# Reading a nanobody interface with a C-type lectin-like protein

A phenylalanine on a helix, approached by three side chains of one nanobody loop, is the landmark of this site. The target is C-type lectin domain family 2 member D-like, from Durocryptodira, and the binder is a nanobody (VHH). All structures and binding effects here are computed, not measured, and may be mistaken.

Target sequence: VALKLGFDPPRSPAVPWCPDGWVGYLGKCYYFSEAEGNWTFSQSNCSSFGASLATIDTLPEKAFMLRYKGLSEHWIGLRREEGEPWRWVNGAEFNNLFEIRANGNCAYLNDKAVGSSWCHTLRNWICAQRDAYTKD

Starting nanobody: QVQLQESGGGLVQPGGSLRLSCAASGSISRINVMGWYRQTPGNQRELVATINIDGLTLYADSLKGRFTISRENAENTVYLQMNSLKPEDTAIYYCKYVLLRSSISVEEYWGQGTQVTVSS

The two are predicted to dock like this:
């Protein structure tokens, strides 16, 4: 039908794209923790839910995460061994999509940008996983 | 140094309910995640439910909303309310705690298990 979805009314009730407690953005579900943990604590927490510390594929995704997290610093799924290239938790090498500031080995979002610090520092964290409509 | 004690298992008829509990004692560091797993003979342990420090939960799909995990922060205790029990829920139920052991590591601790048997 030529008029399918051409309107912007309230959507019908549907199967939730993300589980309770997760917020959806462009095919992914994100969980913004209330507690703080070190980088390893944070990744272990995400993994227990079938997720991981968030990766960032695009600048709009980064902007969404920065806006939604508010003022607290949040770990993301980007780390390196000392002197080695940055690598995402999914195994991909960092592609220099954005600058990572400071000289630490674990990356986090501050209020405007990506920083890095010692991995044992306590911070909030962001988990991510695919939403219900992009899962196999 | 960390000991987990499950309780609440037993024999119940189909359609019945049980509430499992698991209390942690000893040198309890910061608790990351608590959960329940179950195991039948000859099979690997499978996830039943998990809950994290913020209260975020995850349930195995097969439970269809029959089980509820909850926790008591002040008591380092996790609970599993099991309703509408079926014979296929018969298993040994284990609690698991994931704790922060050092500035860079976490460790998993398992309870000894409590038997749940659903039969007429």

Numbering runs sequentially along each chain and follows no antibody scheme. The landmark is target Phe49, which shares a helix with Phe41, Asn45 and Ser48. The nanobody's CDR1 meets this helix, CDR2 spans Phe49 and the nearby Tyr31, Glu34 and Ala35, and CDR3 reaches Asn38, Thr40, Phe41 and His120. Every swap is in the nanobody, and each variant is built from and compared with the best design so far, initially the starting sequence.

## V33A/L100Q/I104T

Val33 in CDR1 rests against target Asn45 and Ser48. In CDR3, Leu100 lies on target Phe41, while Ile104 touches His120 and hydrogen-bonds to Thr40 through its backbone. What happens when all three become smaller or more polar?

Result: The variant is far less likely to bind, by the model, and has no reliable docked position. Lost nonpolar surface is a plausible cause, though no single swap can be blamed.

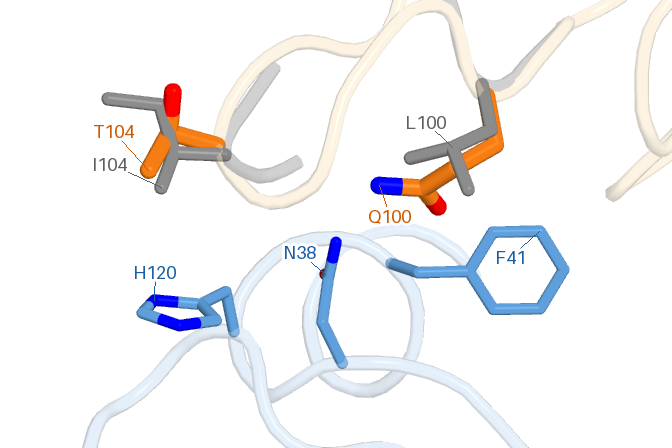
I104T and L100Q near target Asn38, Phe41 and His120, with old side chains gray, new ones orange and target residues blue. Dashes in these pictures mark polar contacts in a single prediction; the text goes by what most predictions agree on, which may be fewer bonds.

## L56Q

Leu56 in CDR2 nestles against target Trp22, Tyr31 and Phe49. Can glutamine, of similar size but with an amide tip, take its place?

Result: The predicted effect is strongly negative, and the model cannot place the nanobody with confidence. These three aromatic rings probably favor a hydrocarbon neighbor, since an amide gives up hydrogen bonds to water when buried.

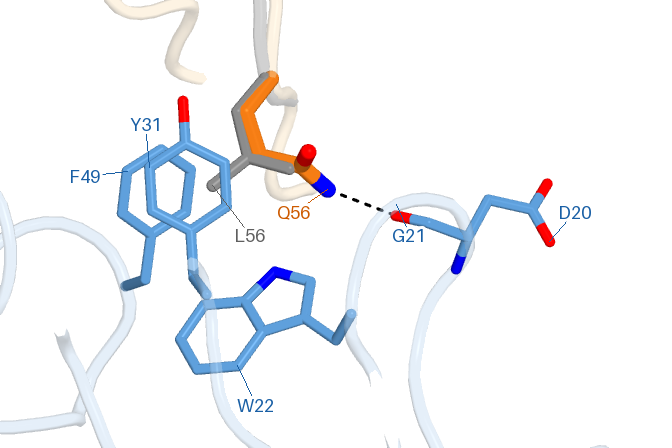
L56Q beside target Trp22, Tyr31 and Phe49.

## I31P/L56K/L58W

Nanobody Ile31 in CDR1 only grazes target Phe41. Leu56 sits among the aromatic rings, and Leu58, also in CDR2, leans on target Phe49. How do proline, lysine and tryptophan fare here?

Result: By the model, binding becomes much less likely, with no trustworthy arrangement. Lysine at 56 may clash with the nonpolar surroundings, as glutamine seems to, but the rigid proline or bulky tryptophan could also contribute.

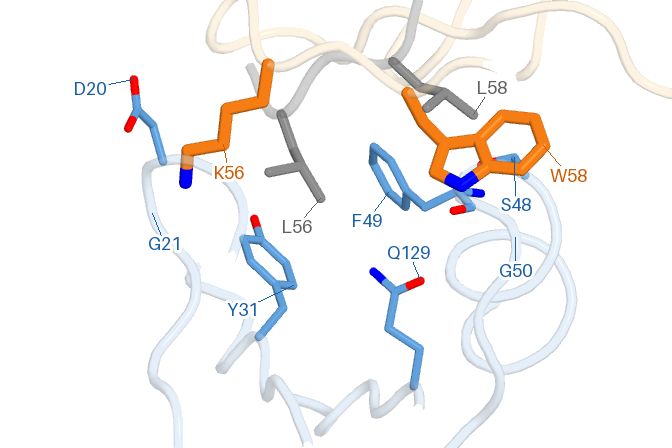
L56K and L58W near target Tyr31, Ser48 and Phe49.

## L100I

Leu100 lies against the ring of target Phe41. Does it matter if its isomer, isoleucine, stands in?

Result: It does: the predicted effect is large and negative, leaving the docking uncertain. Isoleucine is just as nonpolar but branches closer to the backbone, so the fit on Phe41 or the shape of CDR3 may depend on leucine's geometry.

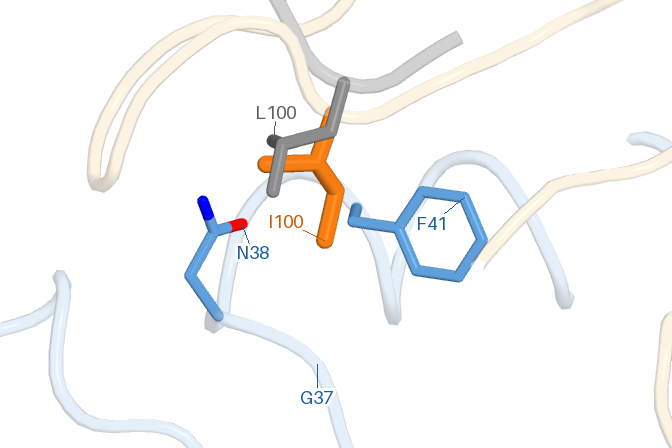
L100I next to target Asn38 and Phe41.

## D54R

Asp54 in CDR2 touches target Tyr31 and Glu34, and hydrogen-bonds to Tyr31 and the backbone of Glu34 and Ala35. It also shares the negative charge of Glu34. What does reversing that charge do?

Result: The arginine variant is much less likely to bind, by the model, which finds no convincing complex. Aspartate's short, hydrogen-bond-accepting side chain probably matters more than the repulsion. Arginine is long and its side chain only donates such bonds.

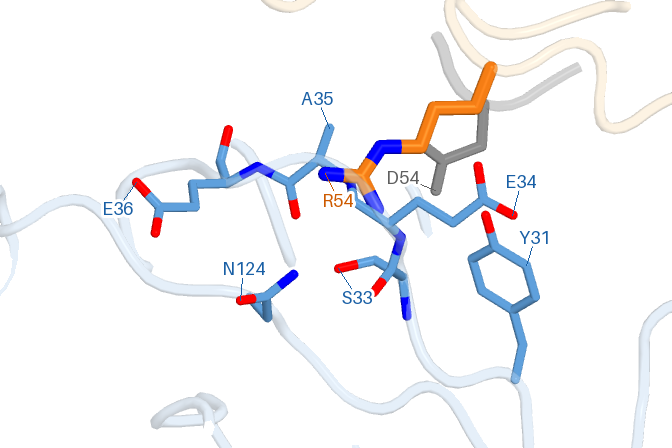
D54R among target Tyr31, Glu34 and Ala35.

## T50R

Thr50 in CDR2 just brushes target Ser48 and Phe49. What comes of a longer, charged side chain?

Result: The predicted effect is negative. Arg50 does bond to the backbone of target Ser48 and pack against Phe49, and nanobody Arg30 gains contact with Phe41. However, Val33 leaves target Asn45, Ile53 leaves Ala35, and Ser103 loses its backbone bond to Asn38. Making room for arginine may shift the whole nanobody.

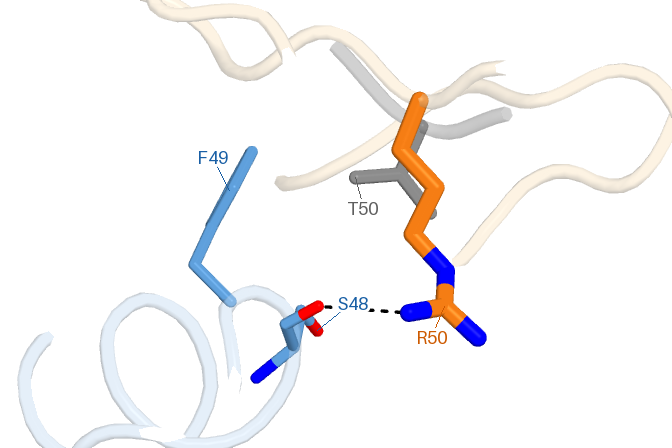
T50R beside target Ser48 and Phe49.

## L58M/L99V/I104T

Leu58 leans on target Phe49, and Leu99 in CDR3 has no lasting contact with the target. Ile104 touches target His120 and bonds to Thr40 through its backbone. How does this trio of swaps fare?

Result: This variant is more likely to bind, by the model, and becomes the best design so far, with all three swaps carried forward. Met58 stays on Phe49, Val99 still has no steady partner, and Thr104 only skims Thr40. Nanobody Arg30 gains contact with target Phe41, while Ile53 loses Ala35.

Flexible methionine may suit the ring, but the contacts do not clearly explain the gain, and no swap can claim it alone. I104T is evidently tolerable in this company, which casts suspicion on V33A and L100Q in the first variant.

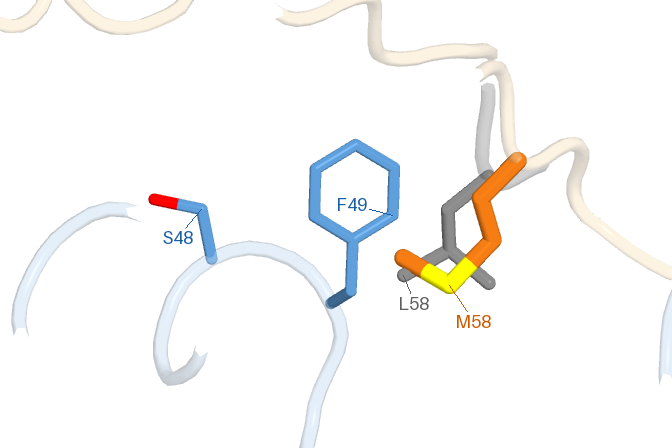
L58M near target Ser48 and Phe49.

## R30E/N52R/V98N

Arg30 in CDR1 bonds to the backbone of target Glu36 and lies on Phe41. Asn52 in CDR2 hydrogen-bonds to target Asn45 and packs against it and Phe49, while Val98 in CDR3 scarcely reaches Ser44. What follows from changing all three?

Result: The predicted effect is sharply negative, and no dependable binding position emerges. Glutamate could be repelled by target Glu36, and arginine may be too large for the space at 52, but their effects cannot be separated from each other or from V98N.

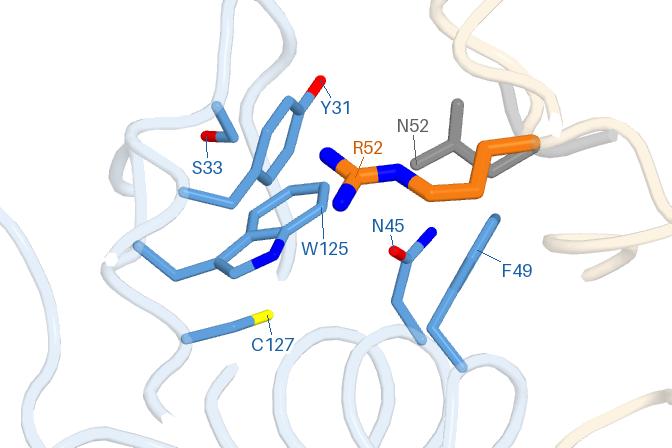
N52R near target Tyr31, Asn45, Phe49 and Trp125.

## S102A

Ser102 in CDR3 makes no steady contact with the target. Does removing its hydroxyl change anything?

Result: Yes, the predicted effect is positive, and S102A joins the best design so far. Ala102 has no steady contact either, but nanobody Ile53 regains target Ala35 and Val106 settles on Thr40, while Ser103 loosens from His120. The benefit is presumably indirect, perhaps through the shape of CDR3.

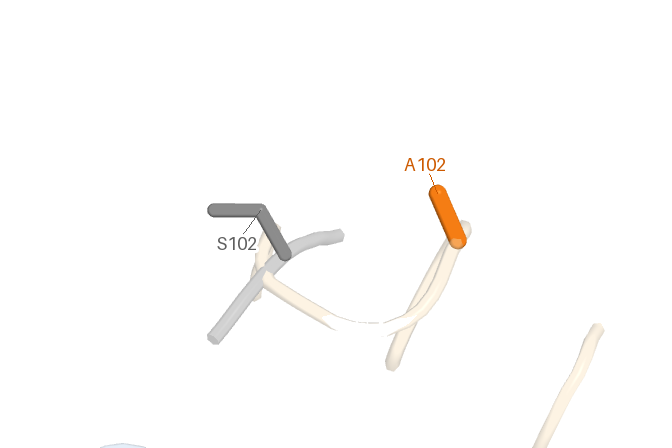
S102A, with no target residue close enough to be drawn.

## D54V

Asp54 still bonds to target Tyr31 and the backbone of Glu34 and Ala35. What if a small, uncharged valine sits next to Glu34 instead?

Result: Binding is far less likely, by the model, and the placement becomes unreliable. Both valine and arginine remove the like-charge pairing, and both fare badly, which suggests that aspartate's hydrogen bonds are worth that cost.

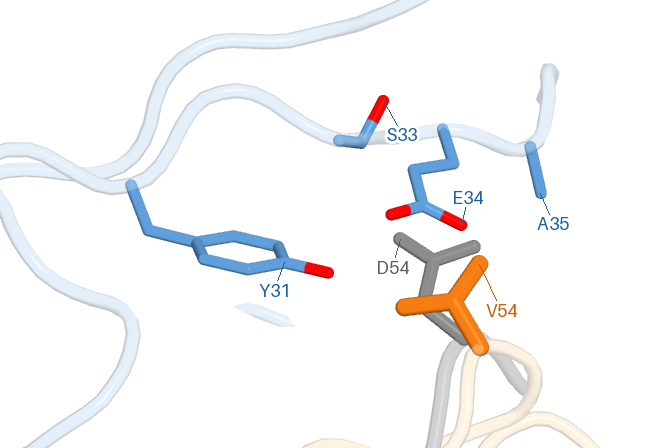
D54V beside target Tyr31, Glu34 and Ala35.

## T50K/N52R/S103Q

Thr50 now packs against target Phe49, as does Asn52, which also bonds to Asn45. Ser103 in CDR3 lightly touches target His120. How are three longer side chains received?

Result: The model gives a strongly negative effect and settles on no clear complex. Two long, positive side chains may crowd Phe49. That would fit the earlier T50R and N52R variants, although N52R is never tested alone.

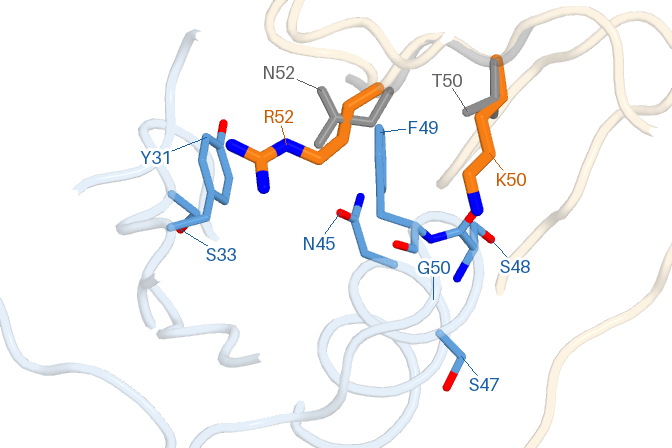
N52R and T50K near target Asn45, Ser48 and Phe49.

## T50P

Thr50 lies against target Phe49. Can proline, also compact, serve here?

Result: The nanobody is much less likely to bind, by the model, and its position is left in doubt. Proline lacks a backbone NH and restricts the chain, so it may distort the start of CDR2. Small size alone does not seem to be enough.

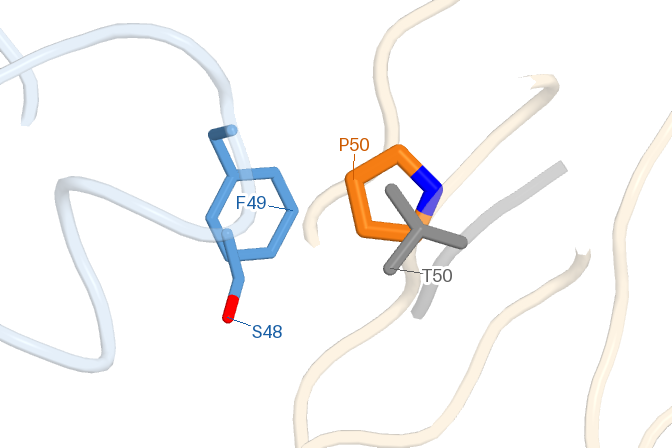
T50P next to target Ser48 and Phe49.

## I53Q/V98W/S103Q

Ile53 in CDR2 rests on target Ala35. Val98 is at the fringe of target Ser44 and Ser48, and Ser103 at the fringe of His120. What do two glutamines and a tryptophan bring?

Result: They bring a large negative predicted effect, with no credible docking. Glutamine at 53 may spoil a nonpolar contact, or tryptophan may not fit beside the helix. The variant does not distinguish these from an effect of S103Q.

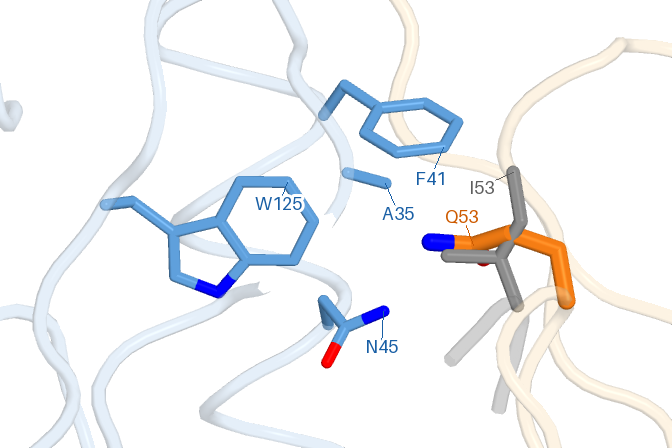
I53Q near target Ala35, Phe41, Asn45 and Trp125.

## R30F

Arg30 both lies on target Phe41 and bonds to the backbone of Glu36. Is an aromatic ring a good exchange?

Result: By the model, this variant is far less likely to bind and cannot be positioned reliably. Phenylalanine could pack against Phe41, but it offers neither a side-chain hydrogen bond nor a positive charge near Glu36, which may explain the loss.

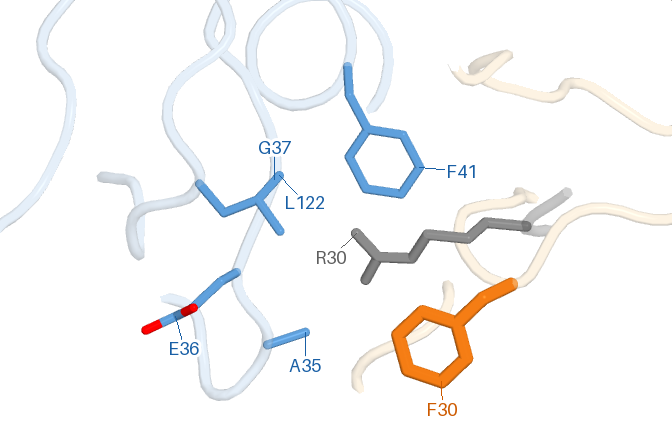
R30F beside target Glu36, Phe41 and Leu122.

## S103L

Ser103 makes only glancing contact with target His120. What does a larger, nonpolar side chain do at this edge?

Result: The predicted effect is negative. Leu103 forms a backbone hydrogen bond to target Asn38, but nanobody Thr50 loses its packing on Phe49. A gain at the edge may be paid for on the helix.

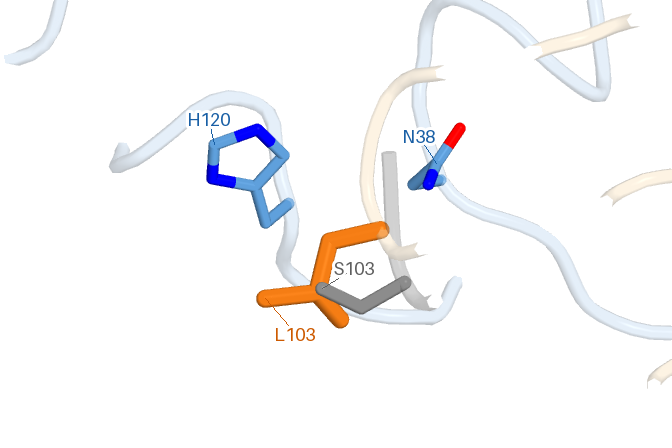
S103L near target Asn38 and His120.

## The best design and what this target wants

The best design overall carries L58M/L99V/S102A/I104T. By the model, it is far more likely to bind than the starting nanobody, and its interface is predicted with confidence.

Final nanobody: QVQLQESGGGLVQPGGSLRLSCAASGSISRINVMGWYRQTPGNQRELVATINIDGLTMYADSLKGRFTISRENAENTVYLQMNSLKPEDTAIYYCKYVVLRASTSVEEYWGQGTQVTVSS

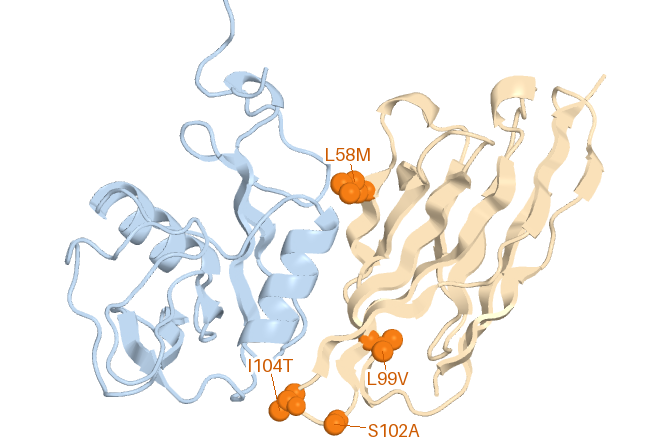
The whole final complex, with the target pale blue, the nanobody pale orange and the side chains that differ from the start as orange spheres.

The predictions favor nonpolar cover for the target's aromatic rings: nanobody Leu56 against Trp22, Tyr31 and Phe49, Met58 and the compact Thr50 on Phe49, and Leu100 on Phe41. They also favor specific polar partners, with nanobody Asp54 bonding to Tyr31 and the Glu34 and Ala35 backbone, and Arg30 to the Glu36 backbone. Asn32 and Asn52 both bond to target Asn45, though neither is tested alone.

The predictions disfavor glutamine at 56, isoleucine at 100, arginine or proline at 50, arginine or valine at 54, phenylalanine at 30 and leucine at 103. The modelled gains come from modest swaps that leave the main contacts in place, including alanine at 102, which has no steady contact with the target.